User: The target is the 2-isopropylmalate synthase LeuA allosteric (dimerisation) domain-containing protein from a Chloroflexota bacterium.

Target sequence: MTLSQPDTDPTAAPGLSIERWSATSGSERGSRASLVLHGGGHRWRAHADGNGAVDALMRAVDDALAPLLGEGISLATYDVHASGPGHEATASVSLSIRPRGDADGPLYPGRFESENVLEASVGAYVDAVNALLLDTGIDIAAAVPSPGETDRHETDPENRSGAKDRIMSAYNH

Starting minibinder: DDEDDEDLFLFLDFALKLINDFIYRNNVEDVDFIEEESNDDEIIYILFFRLKDGTIYQVYLIYDKEDKSFRFVVYEKPKKR

In silico complex, binder last:
Amino acid sequence: MTLSQPDTDPTAAPGLSIERWSATSGSERGSRASLVLHGGGHRWRAHADGNGAVDALMRAVDDALAPLLGEGISLATYDVHASGPGHEATASVSLSIRPRGDADGPLYPGRFESENVLEASVGAYVDAVNALLLDTGIDIAAAVPSPGETDRHETDPENRSGAKDRIMSAYNH
Amino acid sequence: DDEDDEDLFLFLDFALKLINDFIYRNNVEDVDFIEEESNDDEIIYILFFRLKDGTIYQVYLIYDKEDKSFRFVVYEKPKKR
């Protein structure tokens, strides 16, 4: 994960962009993903587990954006085109989504290219979410992220107070 | 060349992982039909995934012999009527 922001188009405001992403897999079961999205003056953060890295990343997007999208979205099409690793290795992902529970509703497309197929997949997924937000008029700047998903110090006085006290106590050791 | 065979294997391994991710994410109940269509330039596999709610996805796994690239395409089949 060398570059975390492949799409920094300033004319894409007020859309969401991926600030950071990671996915880890091991000989254990499944994969774990971590994600930070930026948009509307907010950061949306999530961690998720999945059977594979793409699954985990898309679940992390779903979890991070639950305040905006409610019951979530479903993937209707998923098109991955990847060249061989020997030359100009690239991956291009095109996909479409729809809001869950709207089986006859419109599809929203997303597309992303990257040398990393995981980045191309999650990038395309977020791009499709941006198309959905634009069409449905959801104002991400007006949204209020759920407590603890974007800012861990904002509205929990006991946790905020206790965490500060522990931090200051550690400093005095 | 052995490098060409190794590249195909790596792409097929990657494609199988993407298929597995899709199967799990969408609760695919059954992979019902596998059809092969190939020509001088491409190897094409066609699969059908049936979900628990009756939705069917058509899946293409395409390997381009000249470009040494692959394409994995999934789309929901149109519902009848």

All structures and binding changes here are computed predictions, unconfirmed by measurement.

My claim for the first step: the R25Y variant and the starting design bind about equally. True or false?

Model: False; the variant is predicted to bind better and becomes the current lead. It has a credible docked arrangement, which the start lacks. Tyr25, in the binder's first helix, makes no consistent target contact, so contacts don't explain the gain.

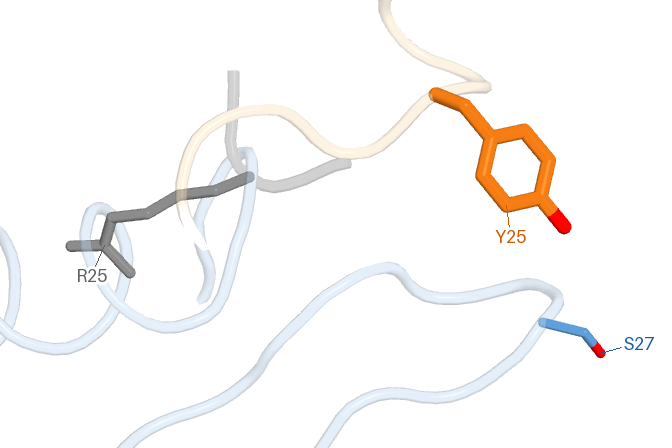
R25Y with target Ser27, the old binder overlaid on the new pose (old side chain gray, new orange, target blue). Here and below, any dashes link polar atoms that lie close in one sampled model; the discussion ignores those that don't recur across predictions.

User: True or false: the V74I variant binds less tightly than the current lead.

Model: True, as predicted, so Val74 stays. On the binder's fourth strand, it pairs backbones with target Tyr78 and rests against it. Isoleucine adds only a methylene, yet docking becomes uncertain, possibly because it fits poorly in these surroundings.

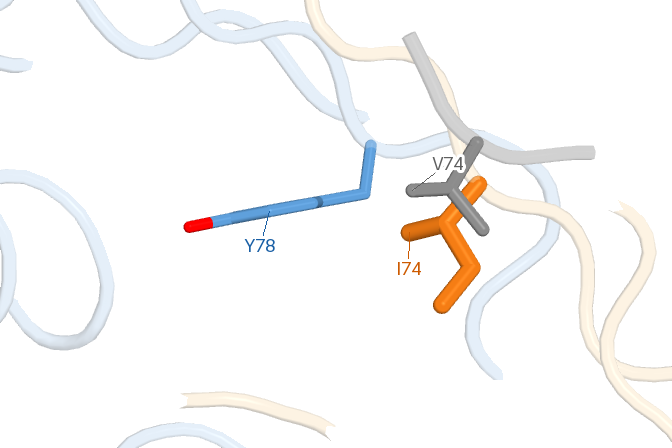
V74I beside target Tyr78.

User: Is N27Q with V74P and E76Q neutral for binding?

Model: No, it's predicted to be very detrimental and is dropped. In the lead, binder loop residue Asn27 hydrogen-bonds to target Asn51; the variant has no reliable placement. Proline lacks a backbone NH and may disrupt pairing with target Tyr78, though no replacement is isolated.

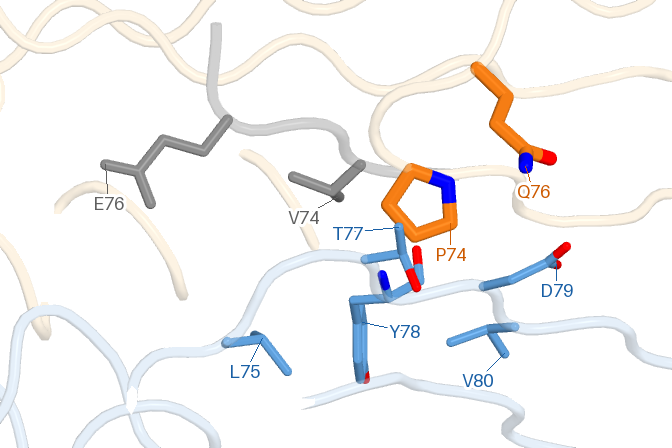
V74P and E76Q overlaid on the earlier pose, near target Leu75 and Tyr78.

User: How would K68L, F70L and Y75R change the interaction?

Model: They likely wouldn't change predicted binding, so the lead stays. Along the binder's fourth strand, position 70 keeps its backbone bond to target Ala82, while 68 loses its bond to target Gly84 and 75 leaves target Thr77. New packing of binder Arg71 against target Asp79 may compensate.

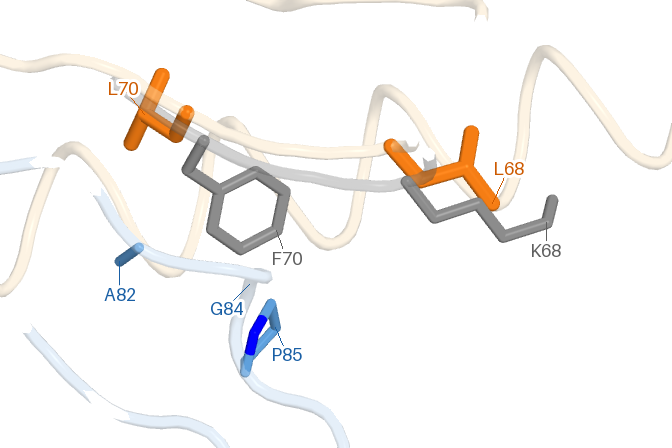
F70L and K68L with target Ala82, Gly84 and Pro85.

User: Claim: a variant with N26A, V74E and E76V binds about as well as the current lead. True or false?

Model: False; modelled binding is far worse, and the lead stands. No convincing complex emerges. Binder Asn26 and Glu76 have little or no target contact in the lead, so putting a charge against target Tyr78 is a plausible but unproven cause.

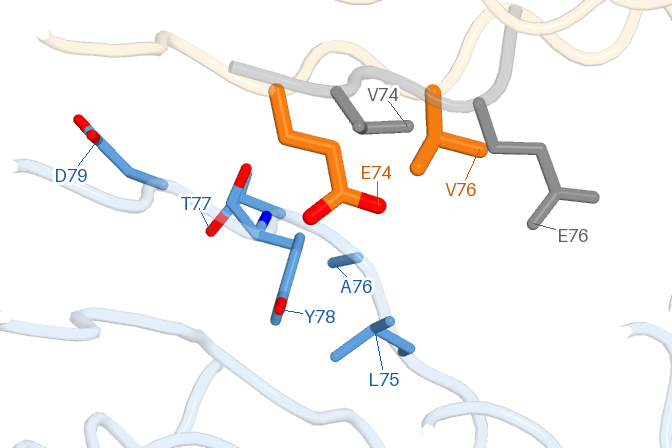
V74E and E76V overlaid on the earlier pose, along target Leu75 to Asp79.

User: True or false: Y24S, F70L and R71Y together loosen binding.

Model: False; predicted binding tightens, and all three carry forward. Binder Tyr24 engages target Asn51, whereas the smaller Ser24 hydrogen-bonds to target Asn51, Asp55 and, through its backbone, Arg59. Binder position 71 trades a salt bridge with target Asp79 for a hydrogen bond to His81, and 70 keeps its backbone pairing.

The binder also shifts: its Asp21 reaches the backbone of target Val54 and Asp55, and its Phe14 meets target Val117, while its Phe22 and Tyr75 leave target Val54 and Thr77. No single replacement can take the credit.

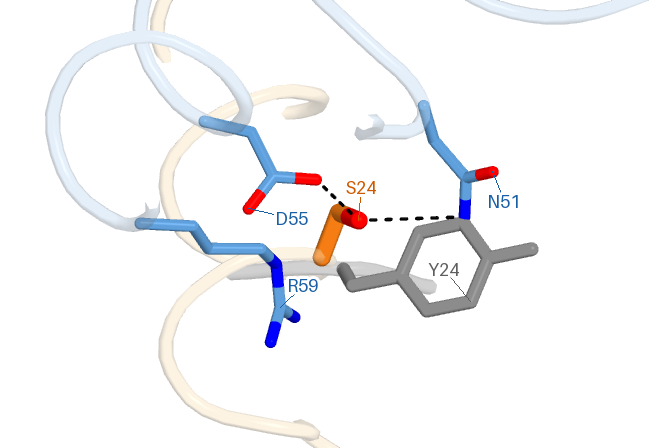
Y24S with target Asn51, Asp55 and Arg59, the old binder overlaid on the new pose.

User: Is V74I neutral on this lead?

Model: No, it's computed to be highly detrimental, so valine remains. Binder Val74 pairs backbones with target Tyr78, while the variant has no dependable pose. Isoleucine could make the same bond, so that contact doesn't explain the loss.

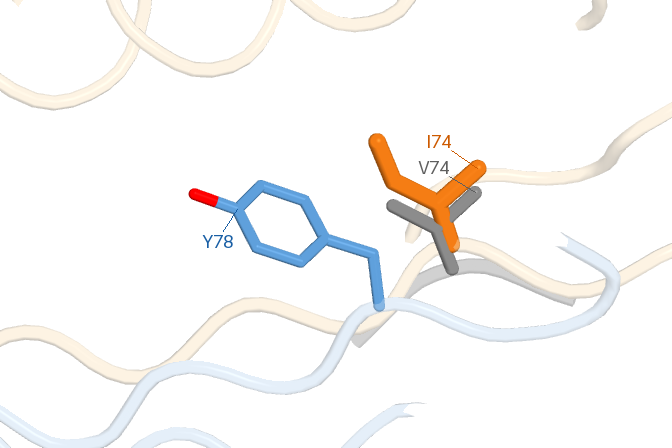
V74I with target Tyr78.

User: How would D21E change the interaction?

Model: It's expected to weaken it greatly and isn't kept. Asp21, on the binder's helix, hydrogen-bonds to the backbone of target Ala53, Val54 and Asp55, where a helix begins. Exposed NH groups at such sites suit a carboxylate. Glutamate keeps the charge but leaves docking unresolved, suggesting it is too long.

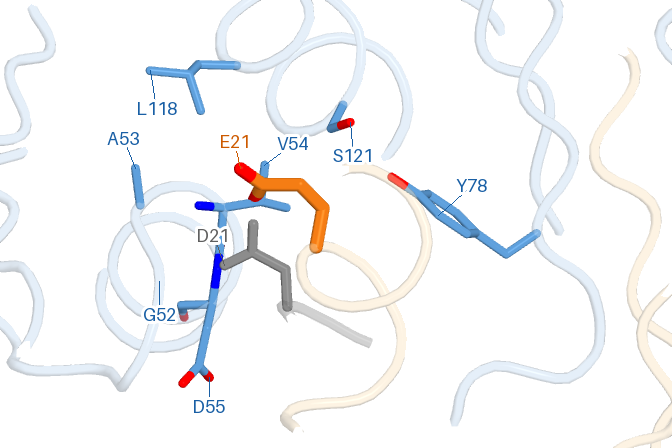
D21E overlaid on the earlier pose, near target Gly52 to Asp55.

User: Claim: L18V, L70F and V74I together leave binding about equal. True or false?

Model: False; predicted binding is far worse, and the lead holds. Binder Leu18 lies against target Val80, and the shorter valine may not reach it. With three replacements and no trustworthy pose, the cause stays open.

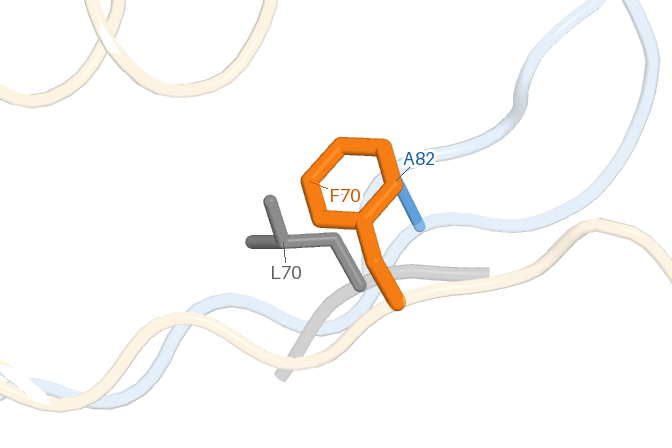
L70F beside target Ala82.

User: True or false: the F11L variant binds less tightly than the current lead.

Model: True, far less tightly in the prediction, so Phe11 stays. This binder helix residue only grazes target Gly84 and Pro85, yet leucine leaves the binder without a clear placement. Such light contact doesn't explain so large a loss.

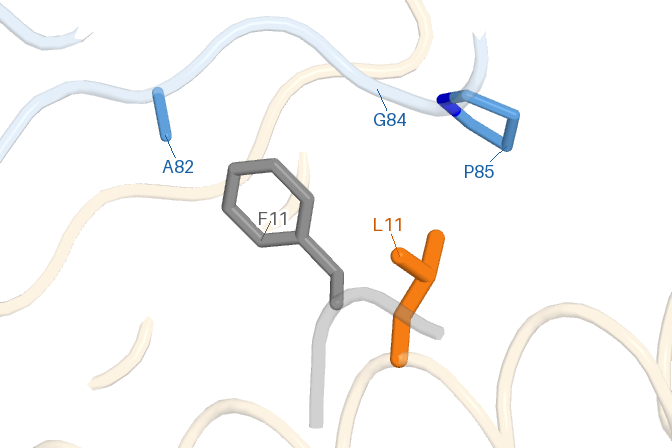
F11L with target Ala82, Gly84 and Pro85.

User: Is L70A a neutral step?

Model: No, it's predicted to be severely detrimental and is discarded. Binder Leu70 pairs backbones with target Ala82, as phenylalanine does in earlier designs. Alanine leaves docking uncertain, perhaps because a larger side chain helps support the strand.

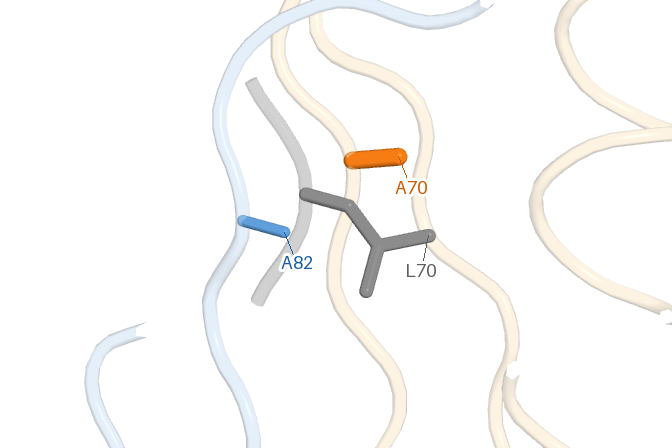
L70A beside target Ala82.

User: How would Y57F, F72L and K79R change the interaction?

Model: They're predicted to strengthen it, giving a new lead. On the binder's third strand, position 57 loses its hydroxyl and its bond to the backbone of target Leu75, instead packing against target Ala76. Binder Leu72 preserves phenylalanine's contacts with target Tyr78 and Val80, while loop position 79 has no persistent contact either way.

Binder Val74 gains contacts with target Tyr78 and Asp79, and binder Tyr75 returns to target Thr77. The strand may sit more snugly, though which replacement helps is unresolved.

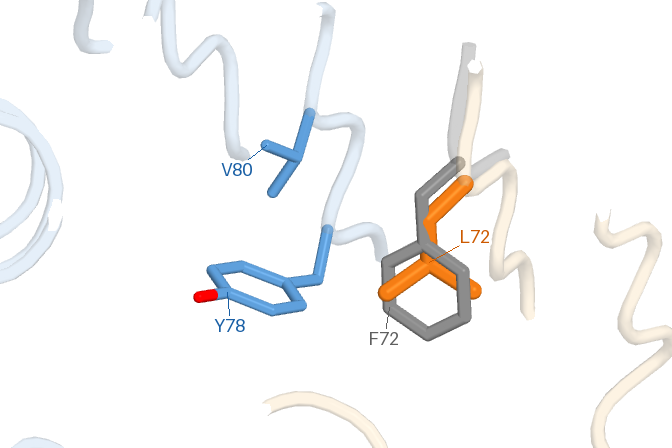
F72L with target Tyr78 and Val80.

User: Claim: the variant with L18S, K68G and V74I matches the current lead. True or false?

Model: False; its computed binding is far worse, so it's set aside. Binder Leu18 packs against target Val80 and Val117, whereas serine merely brushes target Tyr78. Binder Gly68 loses the backbone bond to target Gly84, and binder Tyr75 leaves target Thr77. Ile74 keeps the binder's contacts at that position. Lost packing and a looser strand may outweigh binder Phe14's new contact with target Val80.

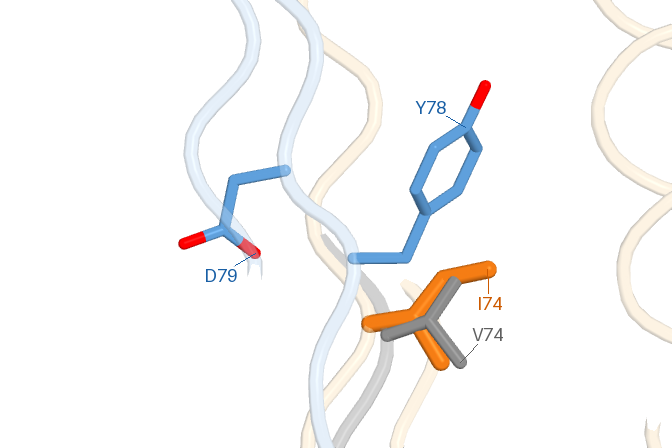
V74I with target Tyr78 and Asp79.

User: True or false: D7Q, F22L and N27V together loosen binding.

Model: True; predicted binding falls sharply, and none is kept. The variant has no well-defined pose. In the lead, binder Phe22 lies against target Leu75 and Tyr78, while binder Asp7 and Asn27 only skim the target. Losing the ring is a reasonable suspect, untested alone.

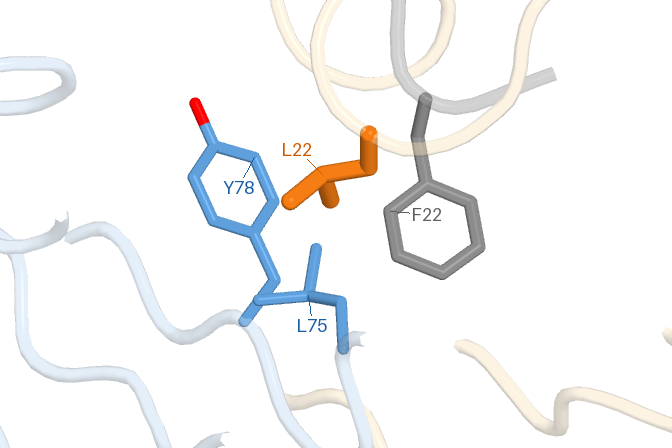
F22L overlaid on the earlier pose, with target Leu75 and Tyr78.

User: Is L18I with L72M and E76S neutral?

Model: No, it's modelled as very detrimental, and the lead is unchanged. Binder Leu18 and Leu72 both touch target Val80, and binder Glu76 now pairs backbones with target Ala76 and forms a salt bridge with target Arg98. The variant cannot be placed reliably; altered hydrophobic shapes, the missing charge or both may be responsible.

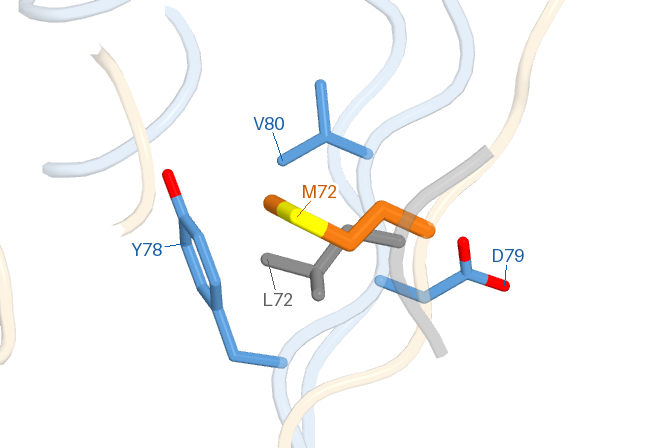
L72M with target Tyr78, Asp79 and Val80.

User: How would V74I alone change the current lead's interaction?

Model: It's predicted to strengthen it and carries forward. Binder Ile74 keeps valine's contacts with target Tyr78 and Asp79, and the gains appear elsewhere. Binder Asn20 and Asn26 bond to the backbones of target Asn51 and Leu75, respectively, and binder Tyr25 trades packing against target Asp55 for Tyr125. Since this replacement hurts earlier leads, its value appears to depend on context, perhaps room left by the binder's smaller Leu72.

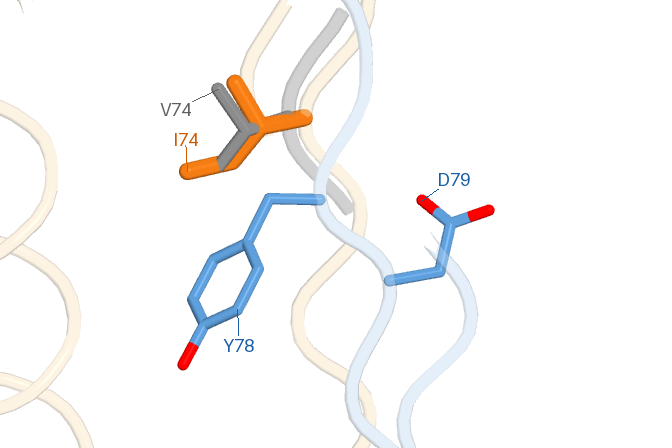
V74I beside target Tyr78 and Asp79.

User: Claim: the D21N variant and the current lead bind about equally. True or false?

Model: False; predicted binding is far worse, so binder Asp21 stays, hydrogen-bonded to the target backbone from Gly52 to Asp55. Asparagine is similar in size but neutral, and gives no credible pose. Together with D21E, this suggests the site needs both negative charge and short reach.

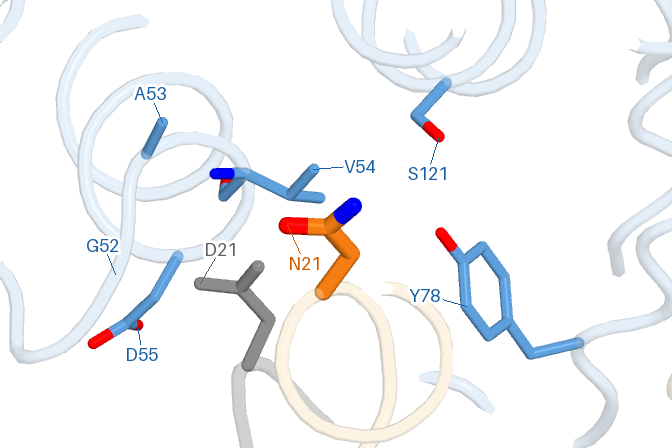
D21N overlaid on the earlier pose, near target Gly52 to Asp55.

User: Which design is best overall?

Model: The one carrying Y24S, R25Y, Y57F, F70L, R71Y, F72L, V74I and K79R. It is predicted to bind far better than the start, with a confidently modelled interface.

Its sequence: DDEDDEDLFLFLDFALKLINDFISYNNVEDVDFIEEESNDDEIIYILFFRLKDGTIFQVYLIYDKEDKSLYLVIYEKPRKR

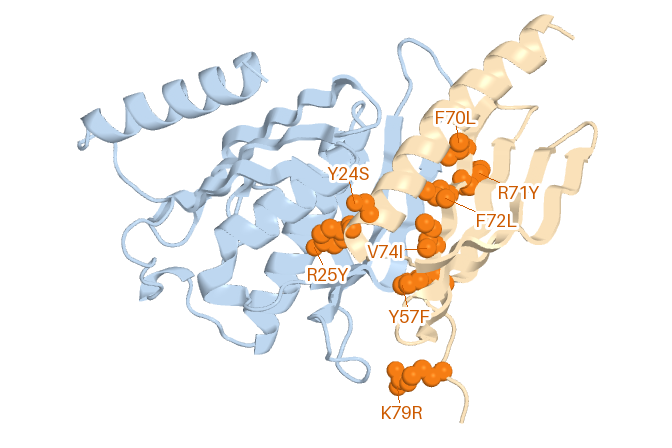
The final complex, with the target pale blue, the binder pale orange and side chains differing from the start as orange spheres.

User: What does this target want from a binder?

Model: The predictions favor a strand and a helix working together. Binder strand positions 68, 70, 72, 74 and 76 pair backbones with target Gly84, Ala82, Val80, Tyr78 and Ala76. The favored strand has leucines at 70 and 72, tyrosines at 71 and 75 against target His81 and Thr77, and glutamate at 76 facing target Arg98. Isoleucine at 74 helps only in the design already carrying Y57F, F72L and K79R.

On the binder's helix, they favor hydrophobic Phe11, Phe14, Leu18 and Phe22 over the target's strand and Val117, with Asp21 capping the target helix. Small, polar binder Ser24 suits target Asn51 and Asp55, while binder Tyr25 packs against target Met58 and hydrogen-bonds to target Asp62 and Tyr125.

They disfavor lengthening or neutralising binder Asp21, and shrinking binder Phe11 or Leu70. Less certainly, because the evidence comes from combined replacements, they also disfavor proline or glutamate at binder position 74, smaller side chains at 18 and 22, and losing the charge at 76.